# Redesigning a Nanobody Against an ArsR-Family Regulator, One Variant at a Time

The target is a DNA-binding transcriptional regulator of the ArsR family from Actinomycetota.

Target sequence: MSNRSSVVVADRGELPGRPSEEEVRELARVFGLLADPGRLRLMAALRECDEMCVCDLAASAGQSVSAASHALRLLRAHRVVKVRRAGRTAHYSLADSHVRMLLDLAVTHIGHGDV

Starting nanobody, the binder: QVQLVESGGGLVRTGGSLRLSCAASGSSLANSIVKWYRQAPGLQREWIATIGPPDSHSYASSVEGRFTGSRENEETVYLYLNNLEPEDTAVYYCEVIVIRIFRSYWGQGTQVTVSS

Residues are numbered sequentially along each chain as shown. The structures here are computer models, and the binding outcomes are likewise estimates computed from predicted interfaces; nothing has been measured in the laboratory.

## 1. Ser58Lys + Ser104Tyr

Ser58 lies in the binder's second binding loop (CDR2) and Ser104 in its third (CDR3). In the starting design, neither has a steady contact with the target.

For the Ser58Lys + Ser104Tyr variant, affinity for the target relative to the starting design is predicted to rise. Lys58 now comes lightly against the target's Asp50, and Tyr104 grazes the target's Glu48. A positive lysine near a negative aspartate is a plausible source of the gain, though the two mutations are not separated. Both are carried forward.

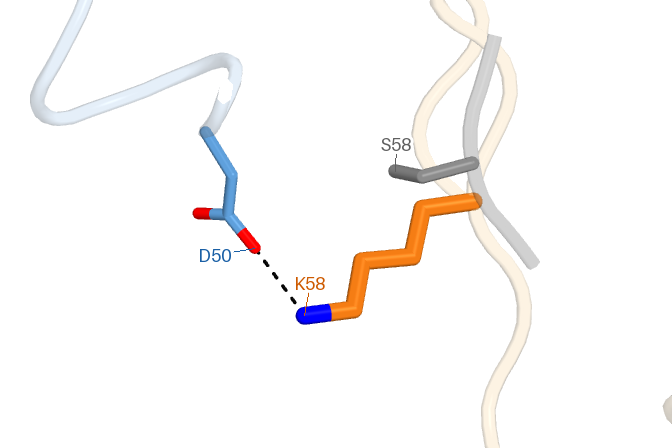
Ser58Lys beside the target's Asp50, with the old side chain in gray, the new one in orange and the target in blue. In every panel, a dashed line is a polar contact in that particular model; the description keeps to bonds found in a majority of the models.

## 2. Ile33Ala + Gly52Asn

Ile33, in the first binding loop (CDR1), rests against the target's Ala45, Glu48 and Cys49. Gly52, in CDR2, makes only slight contact with Cys49.

By the model's reckoning, the Ile33Ala + Gly52Asn variant is a far weaker binder than the best design so far, which stays unchanged. The model cannot place either new residue reliably, so there are no new contacts to read. Alanine is much smaller than isoleucine and probably leaves this greasy contact underfilled, but Gly52Asn may share the blame.

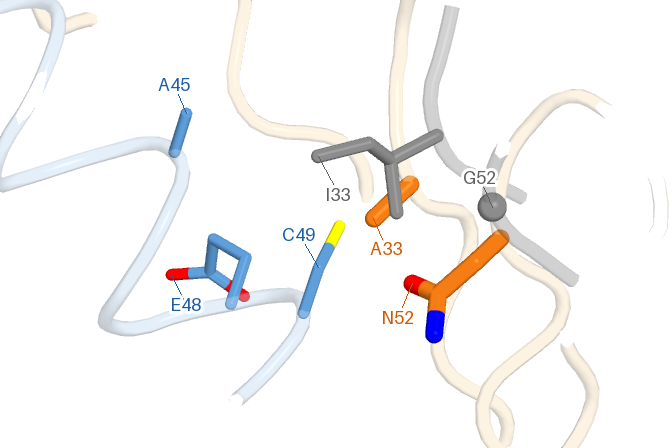
Ile33Ala and Gly52Asn near the target's Ala45, Glu48 and Cys49.

## 3. Ala30Lys + Pro54Ala

Ala30, in CDR1, has no steady contact with the target. Pro54, in CDR2, just reaches the target's Asp56.

With Ala30Lys + Pro54Ala, the predicted affinity of the binder for the target rises, and both mutations are carried forward. Lys30 still touches nothing steadily, but the backbone of Ala54 now hydrogen-bonds to Asp56. Neighboring Ser56 also gains a backbone hydrogen bond to Asp56 and a contact with the target's Met52. Alanine's backbone is freer to hydrogen-bond than proline's, which may explain the new bond at position 54.

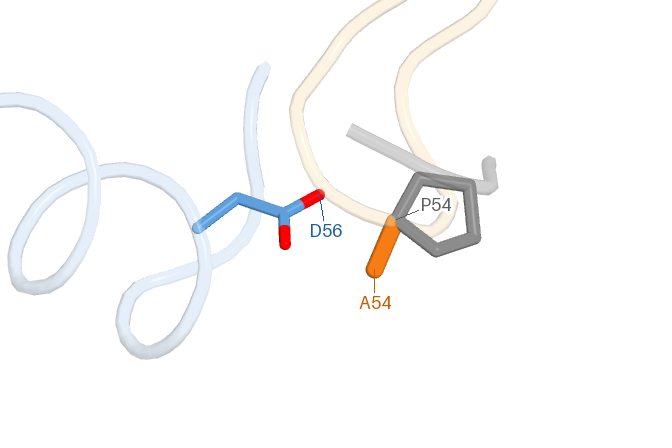
Pro54Ala beside the target's Asp56.

## 4. Ile99Tyr + Arg100Trp

Both residues sit in CDR3. Ile99 nestles among the target's Arg41, Ala44, Ala45 and Ser60. Arg100 lies against Gly62, while its backbone hydrogen-bonds to Arg41 and to the backbone of Ser60.

Following Ile99Tyr + Arg100Trp, this binder is expected to bind the target much less tightly, so the best design so far stands. Neither aromatic residue gets a trustworthy placement. The likeliest reading is that two bulky rings are too large for a surface lined with small alanines, though the model does not show which one causes the trouble.

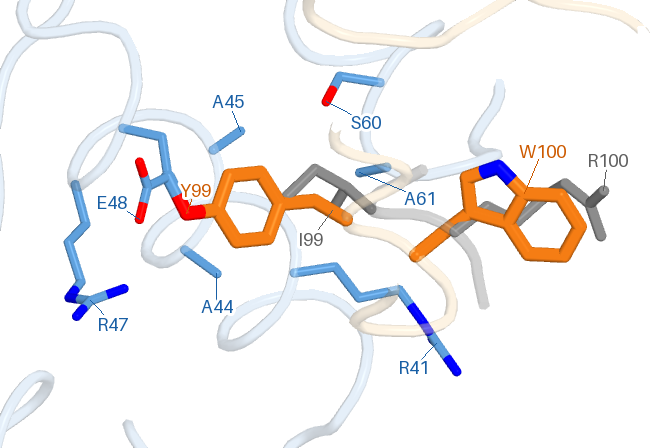
Ile99Tyr and Arg100Trp near the target's Arg41, Ala44, Ala45, Arg47, Glu48, Ser60 and Ala61.

## 5. Asn31Thr + Asp55Gln

Asn31, in CDR1, sits against the target's Ala59. Asp55, in CDR2, uses its backbone to hydrogen-bond to Asp56.

For the Asn31Thr + Asp55Gln variant, affinity relative to the best design so far is predicted to stay level, and neither mutation is kept. Thr31 still meets Ala59. Gln55 keeps the backbone bond and adds contact with the target's Cys53. Because the bond at position 55 comes from the backbone, it can plausibly survive a change of side chain.

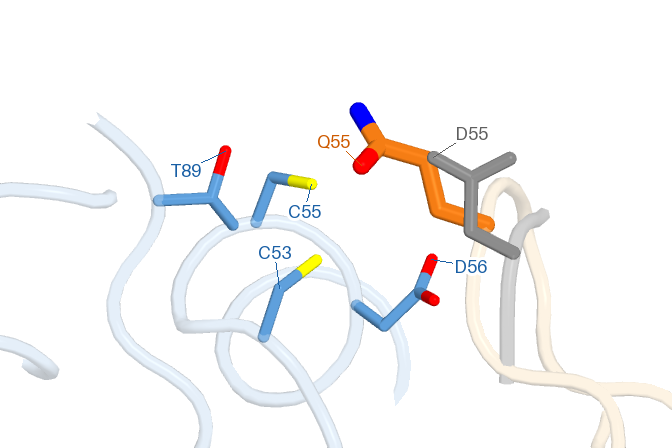
Asp55Gln near the target's Cys53, Cys55, Asp56 and Thr89.

## 6. Ile33Val + Ser56Gly

Ile33 now leans mainly on the target's Ala45. Ser56 touches Met52 and hydrogen-bonds to Asp56 through both its backbone and its side chain.

By the model's reckoning, the Ile33Val + Ser56Gly variant is a weaker binder than the best design so far, which is retained. Val33 shifts to Cys49, and Gly56 only skims Cys49, Glu51 and Asp56. Ile99 picks up a contact with Glu48, evidently without making up the difference. Glycine has no side chain with which to replace serine's hydrogen bond, a likely part of the loss, although the smaller valine may also contribute.

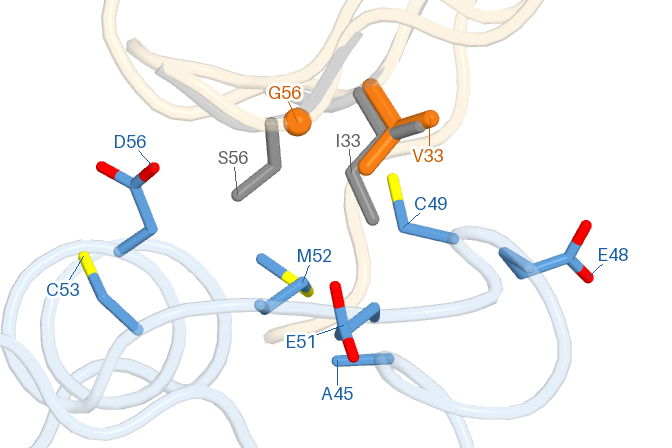
Ile33Val and Ser56Gly near the target's Ala45, Glu48, Cys49, Glu51, Met52, Cys53 and Asp56.

## 7. Ile97His + Ile99Trp

Ile97, in CDR3, rests on the target's Glu48. Ile99 still fills its place among Arg41, Ala44, Ala45 and Ser60.

With Ile97His + Ile99Trp, the computed affinity of the binder for the target falls sharply, and the best design so far remains as it was. The model finds no dependable position for either residue. As with tyrosine, the large tryptophan ring may simply be too big for this spot, but the effect of His97 cannot be separated from it.

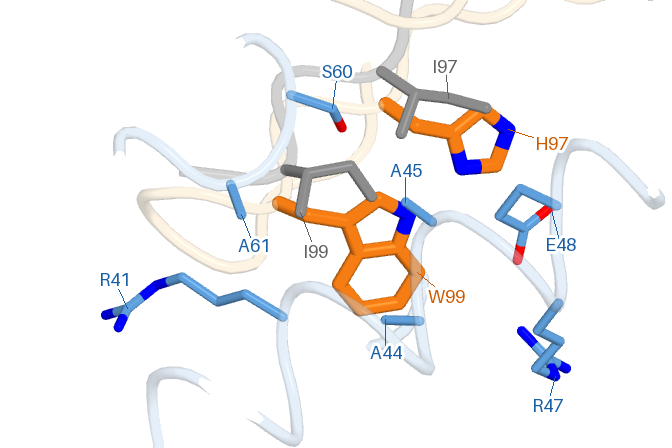
Ile97His and Ile99Trp near the target's Arg41, Ala44, Ala45, Arg47, Glu48, Ser60 and Ala61.

## 8. Asn31Ser + Ser56Met

Asn31 is in contact with the target's Ala59. Ser56 touches Met52 and holds Asp56 with backbone and side-chain hydrogen bonds.

Following Asn31Ser + Ser56Met, this binder is expected to bind the target as tightly as the best design so far, which is kept. Ser31 makes only glancing contact with Ala59 and Ser60. Met56 reaches Cys49, Met52 and Asp56 and retains its backbone bond, while the salt bridge between the binder's Lys58 and the target's Asp50 disappears. Methionine's added greasy contact may offset what is lost.

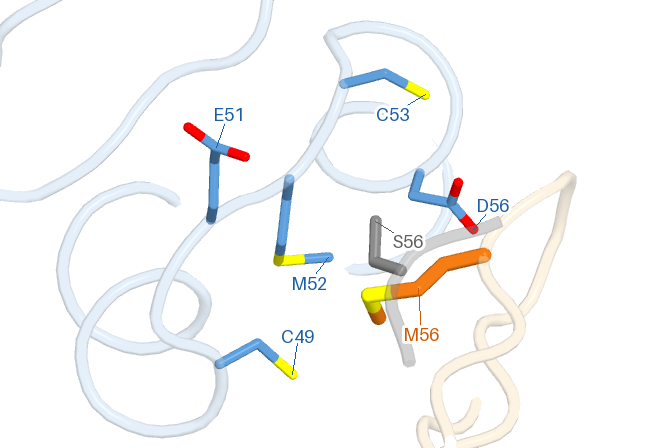
Ser56Met near the target's Cys49, Glu51, Met52, Cys53 and Asp56.

## 9. Asp55Glu + Ile99Phe

Asp55 contributes its backbone hydrogen bond to the target's Asp56, and Ile99 its contacts with Arg41, Ala44, Ala45 and Ser60.

For the Asp55Glu + Ile99Phe variant, affinity relative to the best design so far is predicted to fall, so neither mutation is adopted. Glu55 keeps the backbone bond and meets Cys53. Phe99 touches Ala44, Ala45 and Glu48 but gives up Arg41 and Ser60, and the binder's Lys35 and Lys58 lose contacts with Glu48 and Asp50. The bulkier ring at position 99 is a reasonable suspect, not a proven one.

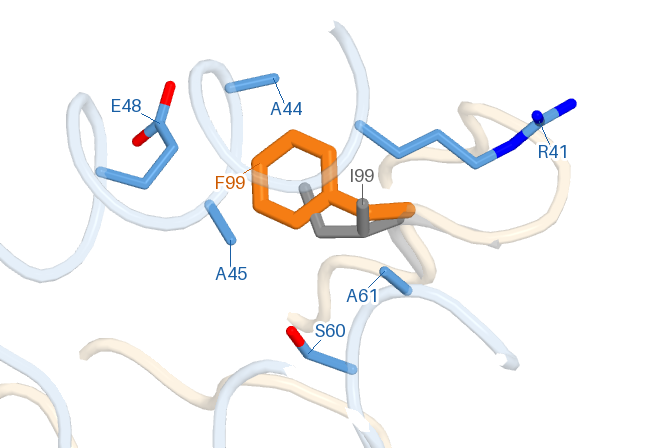
Ile99Phe near the target's Arg41, Ala44, Ala45, Glu48, Ser60 and Ala61.

## 10. Asn31Tyr + Ala54Gly

Asn31 borders the target's Ala59, and the backbone of Ala54 hydrogen-bonds to Asp56.

By the model's reckoning, the Asn31Tyr + Ala54Gly variant is as good a binder as the best design so far, which does not change. Tyr31 still covers Ala59. Gly54 only brushes Asp56, and the backbone bonds from Asp55 and Ser56 to Asp56 vanish, while the side chain of Ser56 gains a hydrogen bond to the backbone of Glu51. Tyrosine's larger surface may help balance these losses.

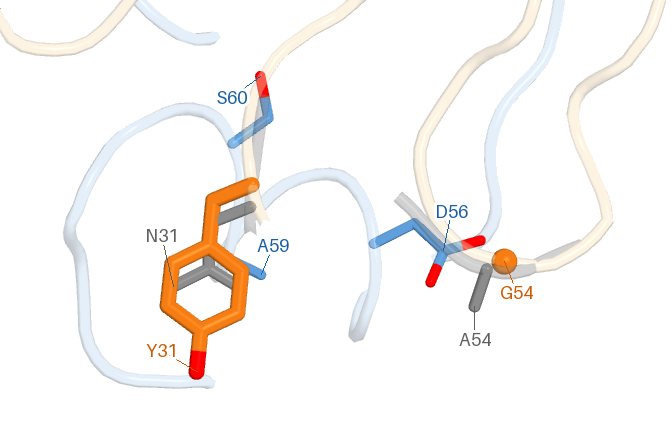
Asn31Tyr and Ala54Gly near the target's Asp56, Ala59 and Ser60.

## 11. Pro53Arg + Ile99Glu

Pro53, in CDR2, lies against the target's Asp56 and Ser60. Ile99 occupies its usual place beside Arg41, Ala44, Ala45 and Ser60.

With Pro53Arg + Ile99Glu, the predicted affinity of the binder for the target drops a long way, and the best design so far holds. Neither new residue can be placed with confidence. A charged glutamate is poorly suited to the alanines around position 99, even with Arg41 nearby, which may account for much of the drop; Pro53Arg is not tested separately.

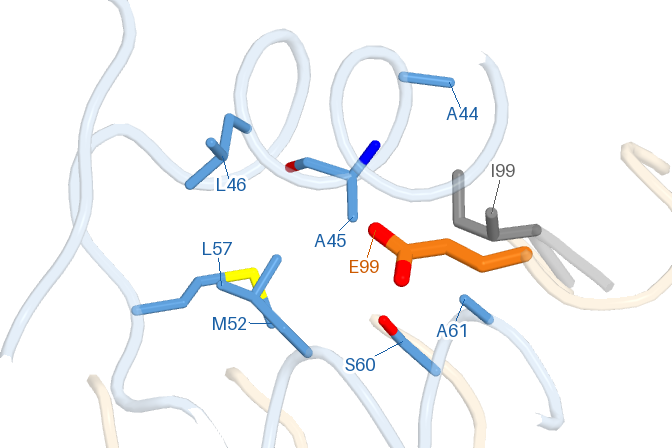
Ile99Glu, with the variant laid onto the earlier design's pose, near the target's Ala44, Ala45, Leu46, Met52, Leu57, Ser60 and Ala61.

## 12. Asn31Gly + Asp55Gly

Asn31 contacts the target's Ala59, and Asp55 hydrogen-bonds to Asp56 through its backbone.

Following Asn31Gly + Asp55Gly, this binder is expected to bind the target less tightly, and both mutations are dropped. Gly31 merely grazes Ser60, and Gly55 has no steady contact. Ile33 and Ala54 gain contacts with Cys49 and Asp56, while Thr50 and Ser56 lose theirs with Cys49 and Met52. Two glycines remove two side chains at once, which probably weakens the fit.

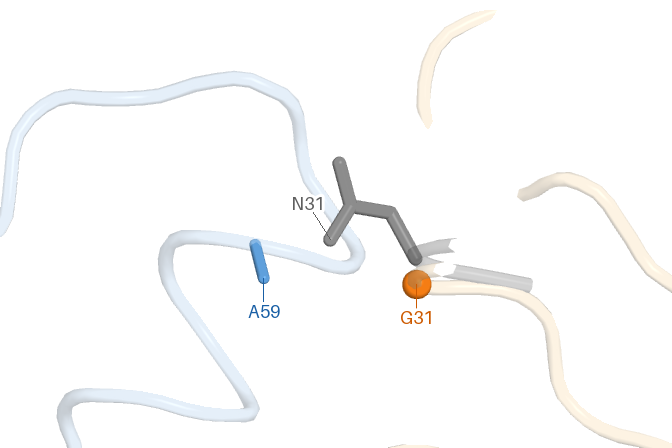
Asn31Gly beside the target's Ala59.

## 13. Ala54Ser + Arg100Met

Ala54 offers a backbone hydrogen bond to the target's Asp56. Arg100 lies on Gly62, with backbone bonds to Arg41 and Ser60.

For the Ala54Ser + Arg100Met variant, affinity relative to the best design so far is predicted to stay level, so nothing is carried forward. Ser54 keeps the backbone bond and adds one from its side chain to Asp56. Met100 preserves both backbone bonds and touches Ala61 as well as Gly62. The arginine's charge therefore seems dispensable here.

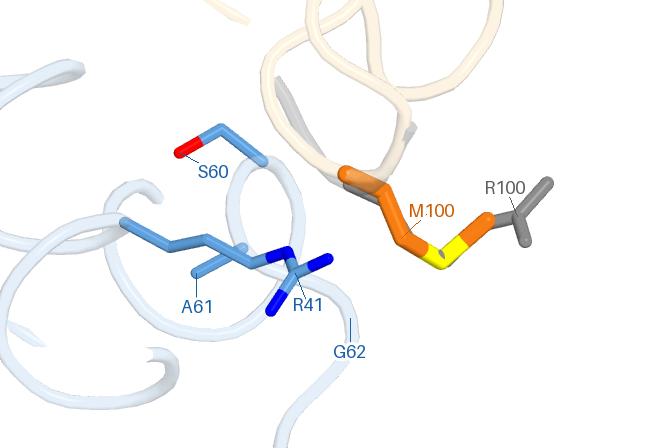
Arg100Met near the target's Arg41, Ser60, Ala61 and Gly62.

## 14. Arg100Gly + Phe102Tyr

Arg100 has the contacts just described. Phe102, also in CDR3, sits against the target's Arg41.

By the model's reckoning, the Arg100Gly + Phe102Tyr variant is a far weaker binder than the best design so far, which is left alone. Gly100 keeps both backbone bonds but loses Gly62, Tyr102 still meets Arg41, and Ile99 loses Ser60. These modest changes do not explain so large a drop. Glycine's extra flexibility may unsettle the loop, but that is a guess.

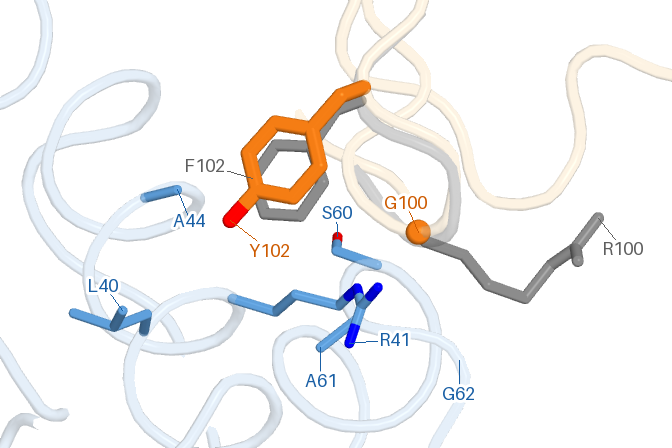
Arg100Gly and Phe102Tyr near the target's Leu40, Arg41, Ala44, Ser60, Ala61 and Gly62.

## 15. Asp55Leu + Arg100Val

Asp55 and Arg100 both bond through their backbones: Asp55 to the target's Asp56, Arg100 to Arg41 and Ser60. The side chain of Arg100 also covers Gly62.

With Asp55Leu + Arg100Val, the predicted affinity of the binder for the target stays where it was, and neither mutation is retained. Leu55 keeps its backbone bond and touches Cys53 and Cys55. Val100 keeps the bond to Arg41, loses the one to Ser60 and moves onto Ala61. New greasy contacts may compensate for the lost bond.

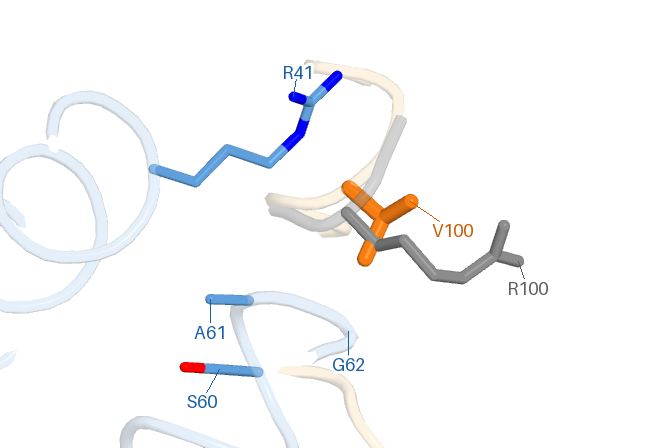
Arg100Val near the target's Arg41, Ser60, Ala61 and Gly62.

## 16. Ile33Leu + Ala54Ser

Ile33 leans on the target's Ala45, and Ala54 bonds to Asp56 through its backbone.

Following Ile33Leu + Ala54Ser, this binder is expected to bind the target more tightly, and both mutations are carried forward. Leu33 reaches Glu48 and Met52. Ser54 bonds to Asp56 with both backbone and side chain. Lys58 trades its salt bridge with Asp50 for one with Glu51, though it also comes near the like-charged Arg84. Leucine's greasy contact with Met52 may be what helps, since Ala54Ser also appears in a variant that only stays level.

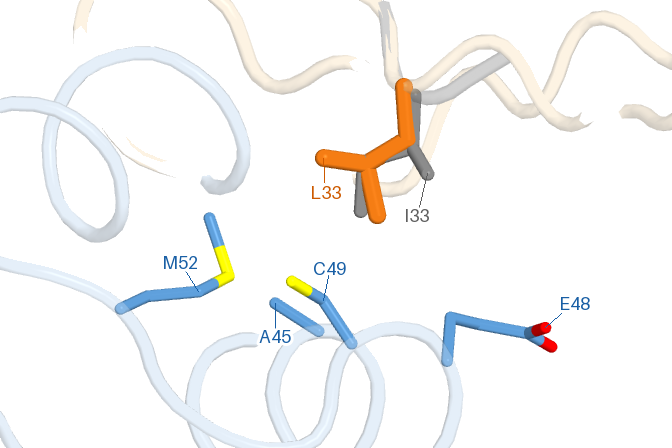
Ile33Leu near the target's Ala45, Glu48, Cys49 and Met52.

## 17. Arg100Gln + Tyr104Val

Arg100 now lies across the target's Ala61 and Gly62, with backbone bonds to Arg41 and Ser60. Tyr104 lightly touches Glu48.

For the Arg100Gln + Tyr104Val variant, affinity relative to the best design so far is predicted to fall, and the design stays as it was. Gln100 keeps Ala61, Gly62 and the bond to Arg41 but loses the one to Ser60. Val104 has no steady contact. Val100 also lacks the Ser60 bond yet holds level, so the smaller side chain at position 104 may matter too.

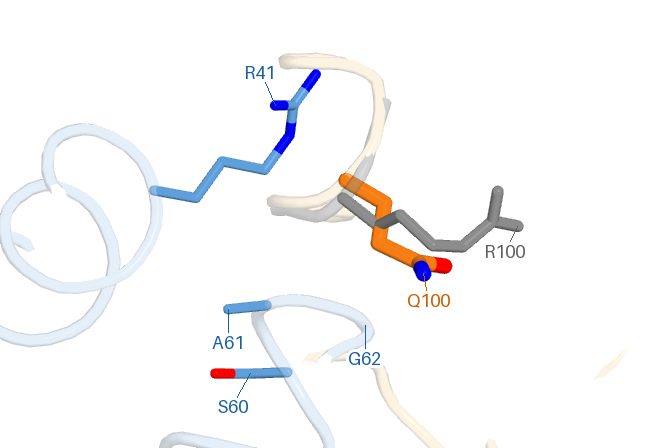
Arg100Gln near the target's Arg41, Ser60, Ala61 and Gly62.

## 18. Ser56Arg + Lys58Tyr

Ser56 touches the target's Met52 and Asp56, bonds to Asp56 through backbone and side chain, and bonds to the backbone of Cys53 through its side chain. Lys58 forms a salt bridge with Glu51, close to Arg84.

By the model's reckoning, the Ser56Arg + Lys58Tyr variant is a much weaker binder than the best design so far, which is kept. Arg56 touches Cys53 and Asp56 without the hydrogen bonds, and Tyr58 rests on Cys49 and Glu51. Leu33 loses Glu48, and Asp55 loses its bond to Asp56. Tyrosine cannot replace lysine's charge pairing with Glu51, a probable part of the loss.

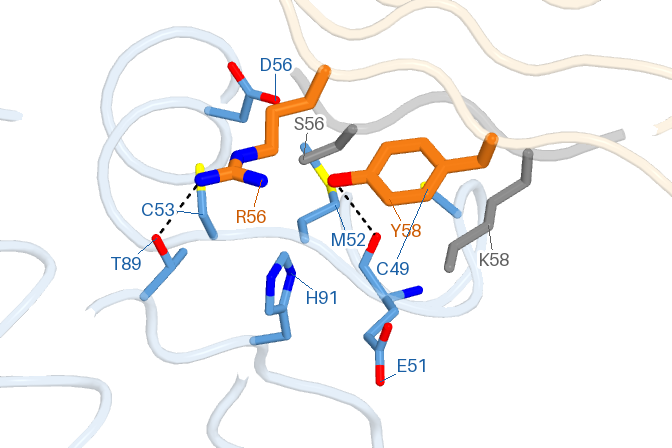
Ser56Arg and Lys58Tyr near the target's Cys49, Glu51, Met52, Cys53, Asp56, Thr89 and His91.

## The best design overall

The best design carries Ala30Lys, Ile33Leu, Pro54Ser (reached by way of alanine), Ser58Lys and Ser104Tyr. It is predicted to bind far better than the starting nanobody, with moderate confidence in its modelled interface.

Final nanobody: QVQLVESGGGLVRTGGSLRLSCAASGSSLKNSLVKWYRQAPGLQREWIATIGPSDSHKYASSVEGRFTGSRENEETVYLYLNNLEPEDTAVYYCEVIVIRIFRYYWGQGTQVTVSS

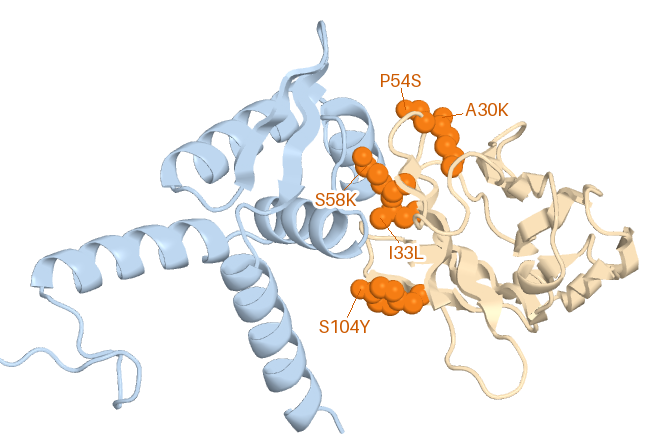
The whole final complex, with the target in pale blue, the binder in pale orange and the side chains that differ from the start as orange spheres.

## What this target wants from a binder

The predictions favor a compact, greasy residue at binder position 99, against the target's Arg41, Ala44, Ala45 and Ser60. Isoleucine serves there, and every variant that replaces it, with tyrosine, tryptophan, phenylalanine or glutamate, scores worse, though always alongside another mutation. Position 33 also favors a greasy side chain of good size: leucine appears in an improved design, while alanine and valine appear in weaker ones.

Around the target's Asp56, the predictions favor a CDR2 loop that can hydrogen-bond. Serine suits positions 54 and 56. Methionine at 56 appears tolerable, whereas glycine or arginine there accompanies losses. Position 55 accepts glutamine or leucine, in keeping with a bond made by its backbone.

The target's acidic patch, Glu48, Asp50 and Glu51, favors positive charge. Lys58 can pair with Asp50 or Glu51, and Lys35 pairs with Glu48, although position 35 is never varied.

Position 31 is forgiving: threonine, serine and tyrosine all hold level, while glycine appears only in a weaker pair. Position 100 accepts methionine or valine, but glycine, glutamine and tryptophan there all come with losses. The safest course is to avoid bulky rings or charge at 99, and to be wary of glycine at 31, 55, 56 and 100. Because every variant carries two mutations, these remain leanings to test one at a time.